Fitting a helical minibinder to a sulfur carrier protein

The surface this binder covers is a patch of hydrophobic strand residues, bordered by charged side chains and by a proline-containing tail. It belongs to the bacterial molybdopterin synthase sulfur carrier subunit, and the 75-residue minibinder rests against it mainly through its second and third helices.

Target sequence: MKIKALFFAACRDIIGNRELDLDVGEGSQVEDLKNVLLVKYPELATINNVLSIAVNAEYVDGNTILNPGDEVAFIPPVSGG

Starting binder: MSDVSMRELLEALKELYRELREGERERNDYIDLVAWVIEQMEEYLRAGEPNTESRRKRERLIRWLAMELLRRLRR

The predicted pose of the binder on its target:
Amino acid sequence: MKIKALFFAACRDIIGNRELDLDVGEGSQVEDLKNVLLVKYPELATINNVLSIAVNAEYVDGNTILNPGDEVAFIPPVSGG
Amino acid sequence: MSDVSMRELLEALKELYRELREGERERNDYIDLVAWVIEQMEEYLRAGEPNTESRRKRERLIRWLAMELLRRLRR
């Protein structure tokens, strides 16, 4: 199934894009998506434990089931510099 | 921090966005996040007022992010 991932700040810099269209297995959880990204972008591991995840603008945990067409935002902590 | 309405936060965040775009600092890593939060706040205000758990979770996220962005990035 297809989902859209959105990346901000440090995540965007690591991924190299603001947005990716990704294929994940049917019934995948948010944690499964994170693992797919960690394989392709290992540097994401440096911030993985501090990221907030939102699905369709709602905070979620790793156990949340993804649906086709979901927008998943990867939000790093805000720091002034 | 309490008592700030969503509309007040939206207006403050729009001002911050304008300043980040017009400022002498060429790279602010959070400008796209500010824009995204503005879009979420506008949709929240437009979407009507059913007080579901989902709506409360969205409000909590966008309010917290707006407050953090204003606190950390406002001049």

Every structure here is computed rather than measured, and each mutation's effect is inferred from how a prediction model scores the interface. Each step modifies the best design so far, the current lead.

The first step, D29R in the loop before helix 2, is predicted to be beneficial. The aspartate lies against the target's A9, close to the like charge of D13. Arginine packs on A10 and forms a salt bridge with D13, so the gain probably comes from turning repulsion into attraction. R29 is carried forward.

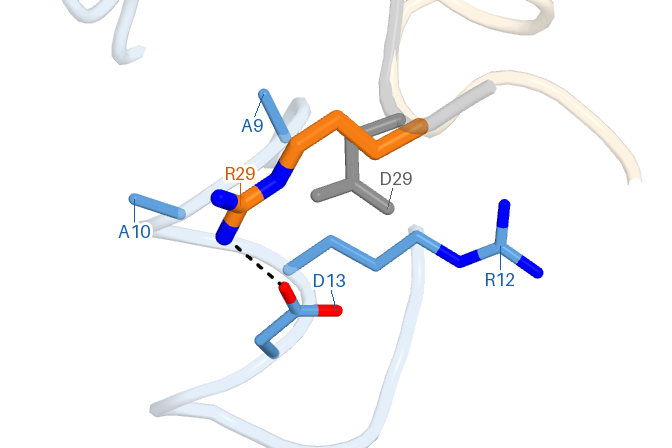
D29R near target A9, A10, R12 and D13, with the old side chain in gray, the new one in orange and target residues in blue. Each close-up shows one of several predicted models, with close polar atoms joined by dashes; the discussion ignores those that don't recur across predictions.

D32E, in helix 2, gives a far poorer predicted binder. The aspartate forms a salt bridge with the target's R12, while the glutamate variant cannot be placed on the target with confidence. The charge is unchanged, which suggests that side-chain length matters here.

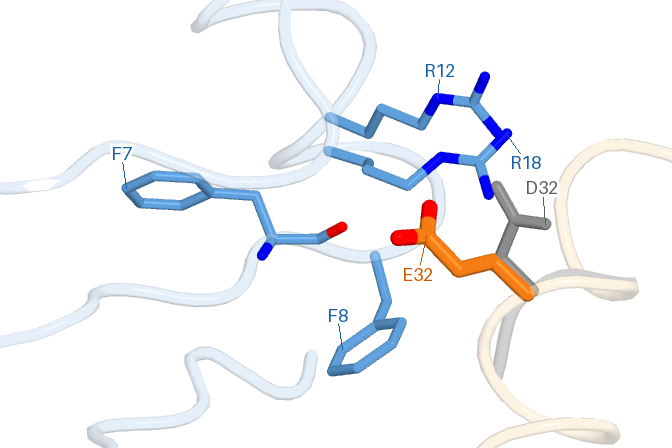
D32E laid onto the earlier design's pose, with target F7, F8, R12 and R18.

L61N and L73I, both in helix 3, are together far inferior by the score. Leucine 61 rests on the target's A57 and E58, whereas asparagine touches Y59 instead. Position 73 loses only a faint contact with G80. A polar group in a packing position is the likelier cause, though the two mutations are not separated.

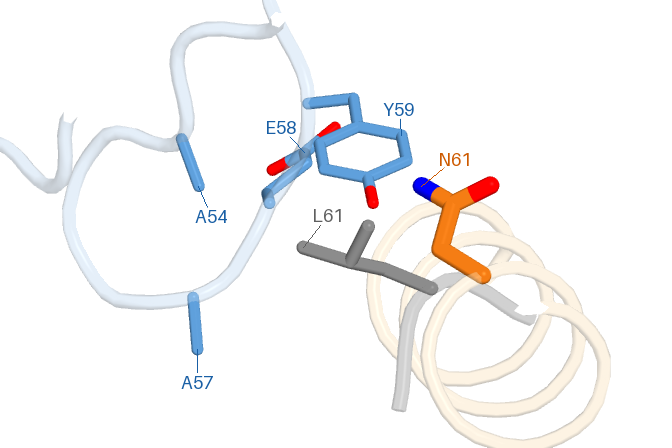
L61N with target A54, A57, E58 and Y59.

Pairing Y30F with D32N in helix 2 is predicted to be strongly deleterious. The lead's Y30 packs on target A9 and V78 and hydrogen bonds to P77 and S79. Phenylalanine lacks its hydroxyl, and asparagine lacks the charge that pairs D32 with R12. No reliable pose emerges, and either loss could be responsible.

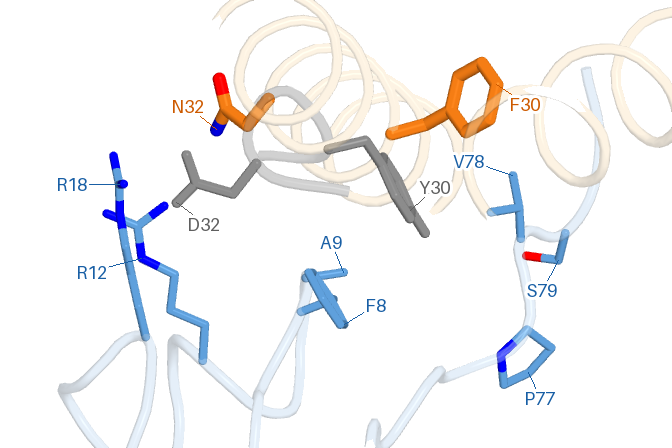
Y30F and D32N with target F8, A9, R12, R18, P77, V78 and S79.

R29Q with L33I also makes a much poorer predicted binder. Glutamine gives up the D13 salt bridge and only grazes the target. In helix 2, isoleucine keeps the leucine's contact with target F8 but loses I75. The binder shifts, and its W36 leaves L6 and A57. New salt bridges from binder R58 to target E19 and E71 evidently do not compensate.

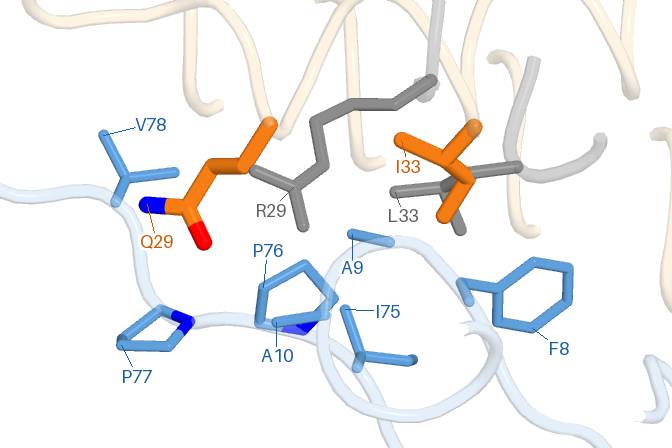
R29Q and L33I with target F8, A9, A10, I75, P76, P77 and V78.

D32S is far inferior by the score. Serine is short and uncharged, so it cannot replace the salt bridge to the target's R12, and the modelled pose is uncertain. Alongside D32E, this suggests that the position needs both aspartate's charge and its length.

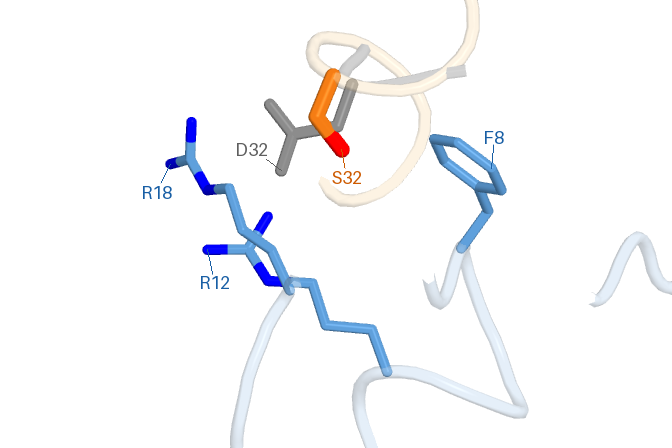
D32S laid onto the earlier design's pose, with target F8, R12 and R18.

On its own, L33I is predicted to be highly deleterious. Leucine spans the target's F8 and I75, but with isoleucine the binder finds no dependable placement. Branching next to the backbone may fit this patch badly, and it is less favorable in a helix. This mutation could therefore account for the earlier double mutant's result by itself.

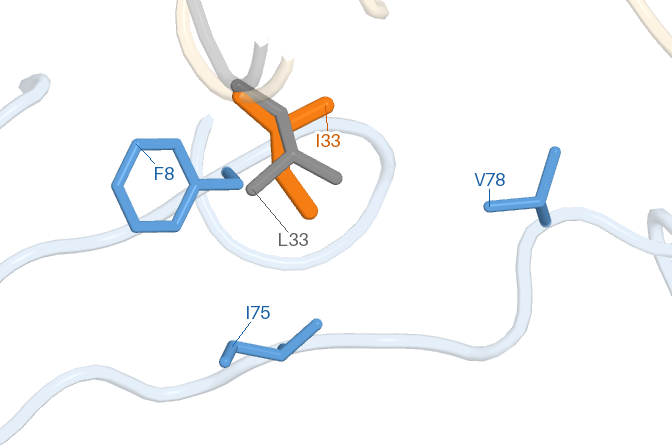
L33I with target F8, I75 and V78.

Q40K, further along helix 2, yields a better predicted binder. Lysine keeps the glutamine's packing on target A57 and adds a salt bridge to E71. The binder's W36 also gains a hydrogen bond to E71, and D32 now touches F8. Meeting an acid at the edge of the hydrophobic patch plausibly seats the whole helix better. K40 joins R29 in the current lead.

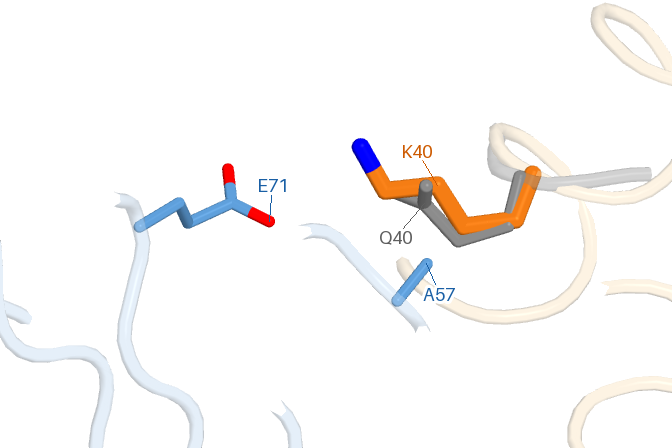
Q40K with target A57 and E71.

E22R in helix 1, combined with E49D in a loop, is predicted to be neutral. Neither position holds a lasting contact with the target before or after. The binder's R29 loses its packing on A10 and Y30 loses a hydrogen bond to S79, at no evident cost. The lead stays as it is.

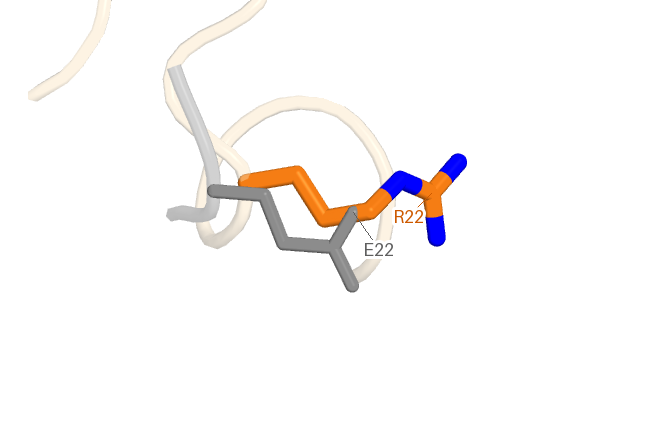
E22R, with no target residue close enough to be drawn.

By the score, R58W in helix 3 is greatly inferior. Arginine packs on the target's A57 and E58. Tryptophan keeps both, adds A54 and hydrogen bonds to the A57 backbone. Across the interface, however, binder R29 lets go of A9 and A10, and Y30 loses its bond to the P77 backbone. The bulky ring may win local contacts at the expense of the overall fit.

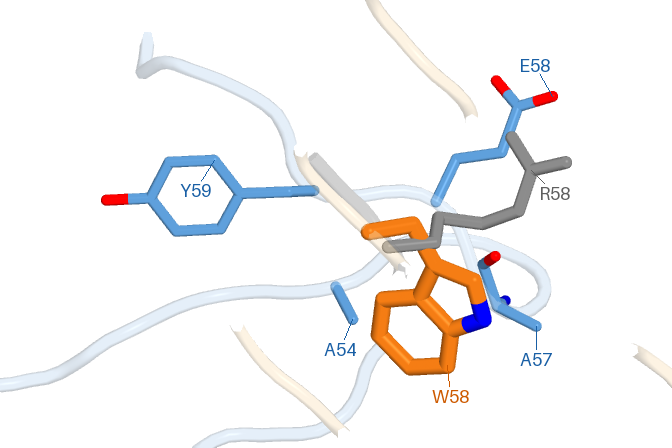
R58W with target A54, A57, E58 and Y59, the old binder laid onto the new pose.

L69A, in helix 3, leaves the score about where it was. Leucine packs on the target's V78, which alanine only brushes, and binder Y30 trades a hydrogen bond to S79 for packing. Other binder residues also cover V78, which may make this leucine dispensable. With no gain, the lead keeps L69.

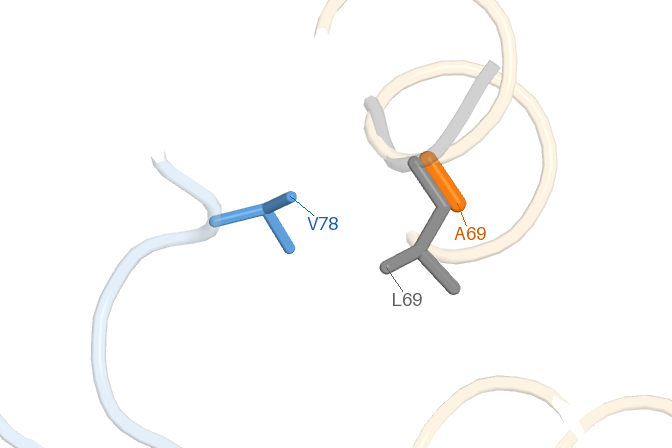
L69A with target V78.

R58P is predicted to be deleterious, though less so than R58W. Proline loses the arginine's packing on target E58 and scarcely reaches A57. The binder's S54 loses its hydrogen bond to E58, and Y30 swaps its bonds to S79 for one to the V78 backbone. Proline may distort the helix, but both replacements also remove a flexible positive side chain beside an acid.

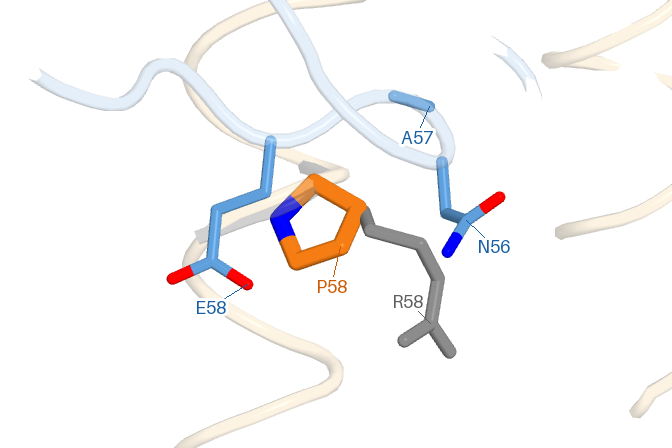
R58P with target N56, A57 and E58.

Y30W together with L61M is superior by the score. Tryptophan keeps the packing on target A9 and V78 and extends it over P76 and P77, retaining only the hydrogen bond to the S79 backbone. Methionine adds A54 and Y59 to the leucine's contacts with A57 and E58, and binder K57 gains a salt bridge to E58. Broader packing at both sites is a reasonable explanation, although neither mutation can be credited alone. Both enter the current lead.

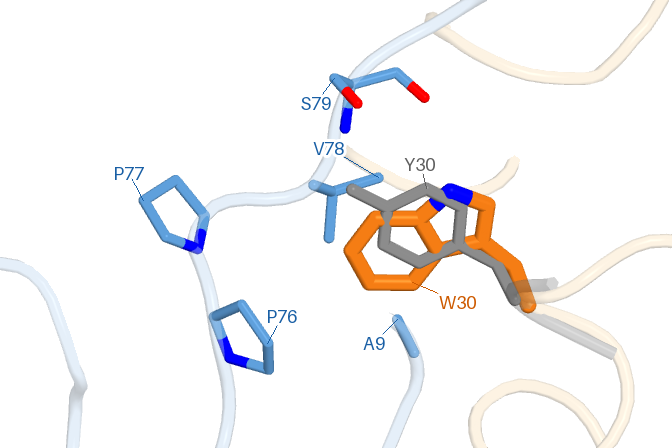
Y30W with target A9, P76, P77, V78 and S79.

Tried on this new lead, D32E gives a poorer predicted binder, by a smaller margin than before. Aspartate here forms salt bridges with both R12 and R18 of the target. Glutamate touches both but bridges only to R12, and binder W30 loses P77 and its bond to the S79 backbone. The shorter acid again appears to fit better.

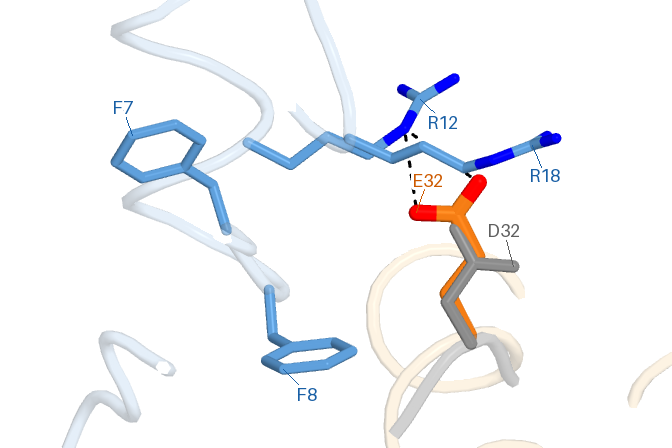
D32E with target F7, F8, R12 and R18.

The combination of R29A and W30Q is predicted to be severely deleterious. Alanine cannot form the salt bridge to target D13, and glutamine merely skims A9 and the tail where tryptophan packed. Binder R58 also loses contact with E58. A charge pair and an aromatic surface vanish together, so their shares of the cost are unknown.

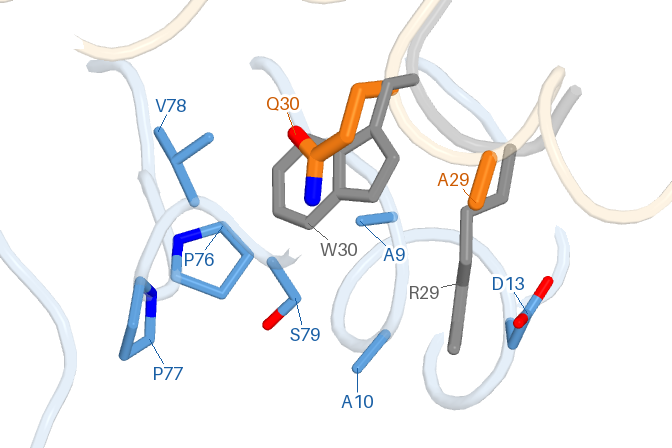
R29A and W30Q with target A9, A10, D13, P76, P77, V78 and S79.

Y44L in helix 2 and W64H in helix 3 are jointly neutral by the score. Position 44 stays clear of the target, and histidine drops only the tryptophan's glancing contact with Y59. Binder W30 loses its bond to the S79 backbone without apparent penalty. Neither mutation is kept.

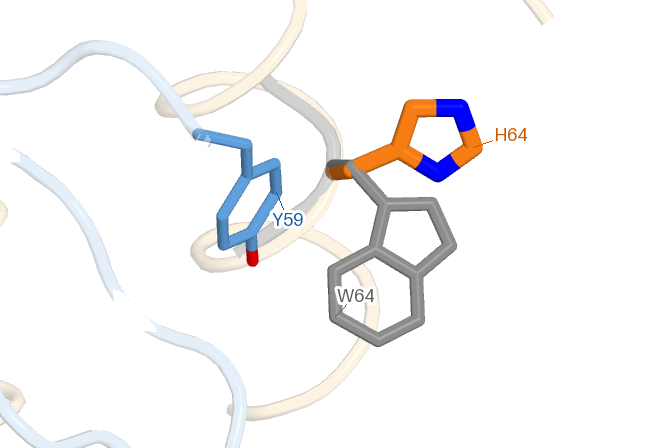
W64H with target Y59.

E24S, in a loop, is predicted to make little difference. Neither side chain engages the target consistently, and the salt bridge to target E58 simply passes from binder K57 to R58. The lead is unchanged.

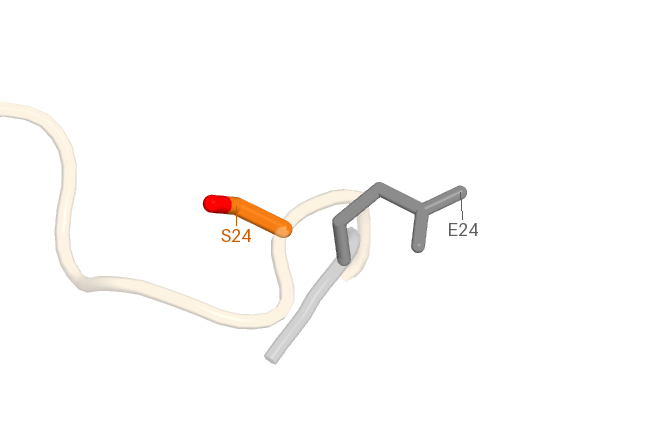
E24S, with no target residue near enough to be shown.

The best design overall carries D29R, Y30W, Q40K and L61M. It is a far better predicted binder than the starting design, and its interface is modelled with confidence.

Final binder: MSDVSMRELLEALKELYRELREGERERNRWIDLVAWVIEKMEEYLRAGEPNTESRRKRERMIRWLAMELLRRLRR

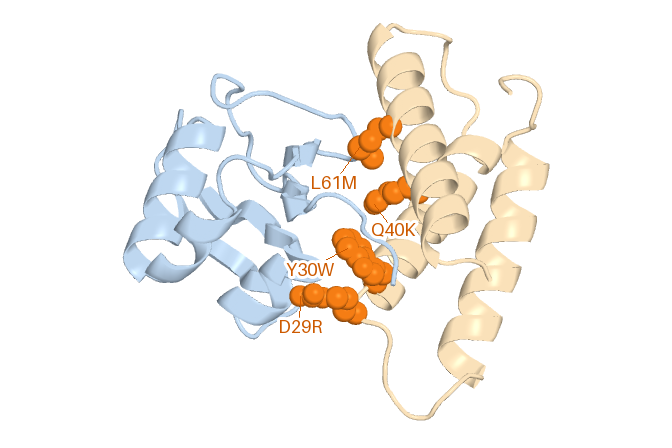
The final complex, with the target in pale blue, the binder in pale orange and the side chains that differ from the start as orange spheres.

Against this target, the predictions favor a hydrophobic center ringed by matched charges. The binder's L33, W36 and L65 cover the patch formed by target L6, F8, A73 and I75, and position 33 prefers leucine to isoleucine. The best-scoring design also has a large aromatic at 30, against A9 and P76 to V78, and a flexible nonpolar chain at 61, over A54 and A57 to Y59. Around the rim, the predictions favor arginine at 29 for D13, aspartate at 32 for R12 and R18, lysine at 40 for E71, and arginine at 58 beside E58.

They disfavor an acid facing D13, a longer or uncharged side chain at 32, and tryptophan or proline at 58. Polar replacements at 30 and 61 also score badly, though only in combination with other mutations. Binder positions 22, 24, 44, 49, 64 and 69 tolerate the changes tried but show no predicted gain from them.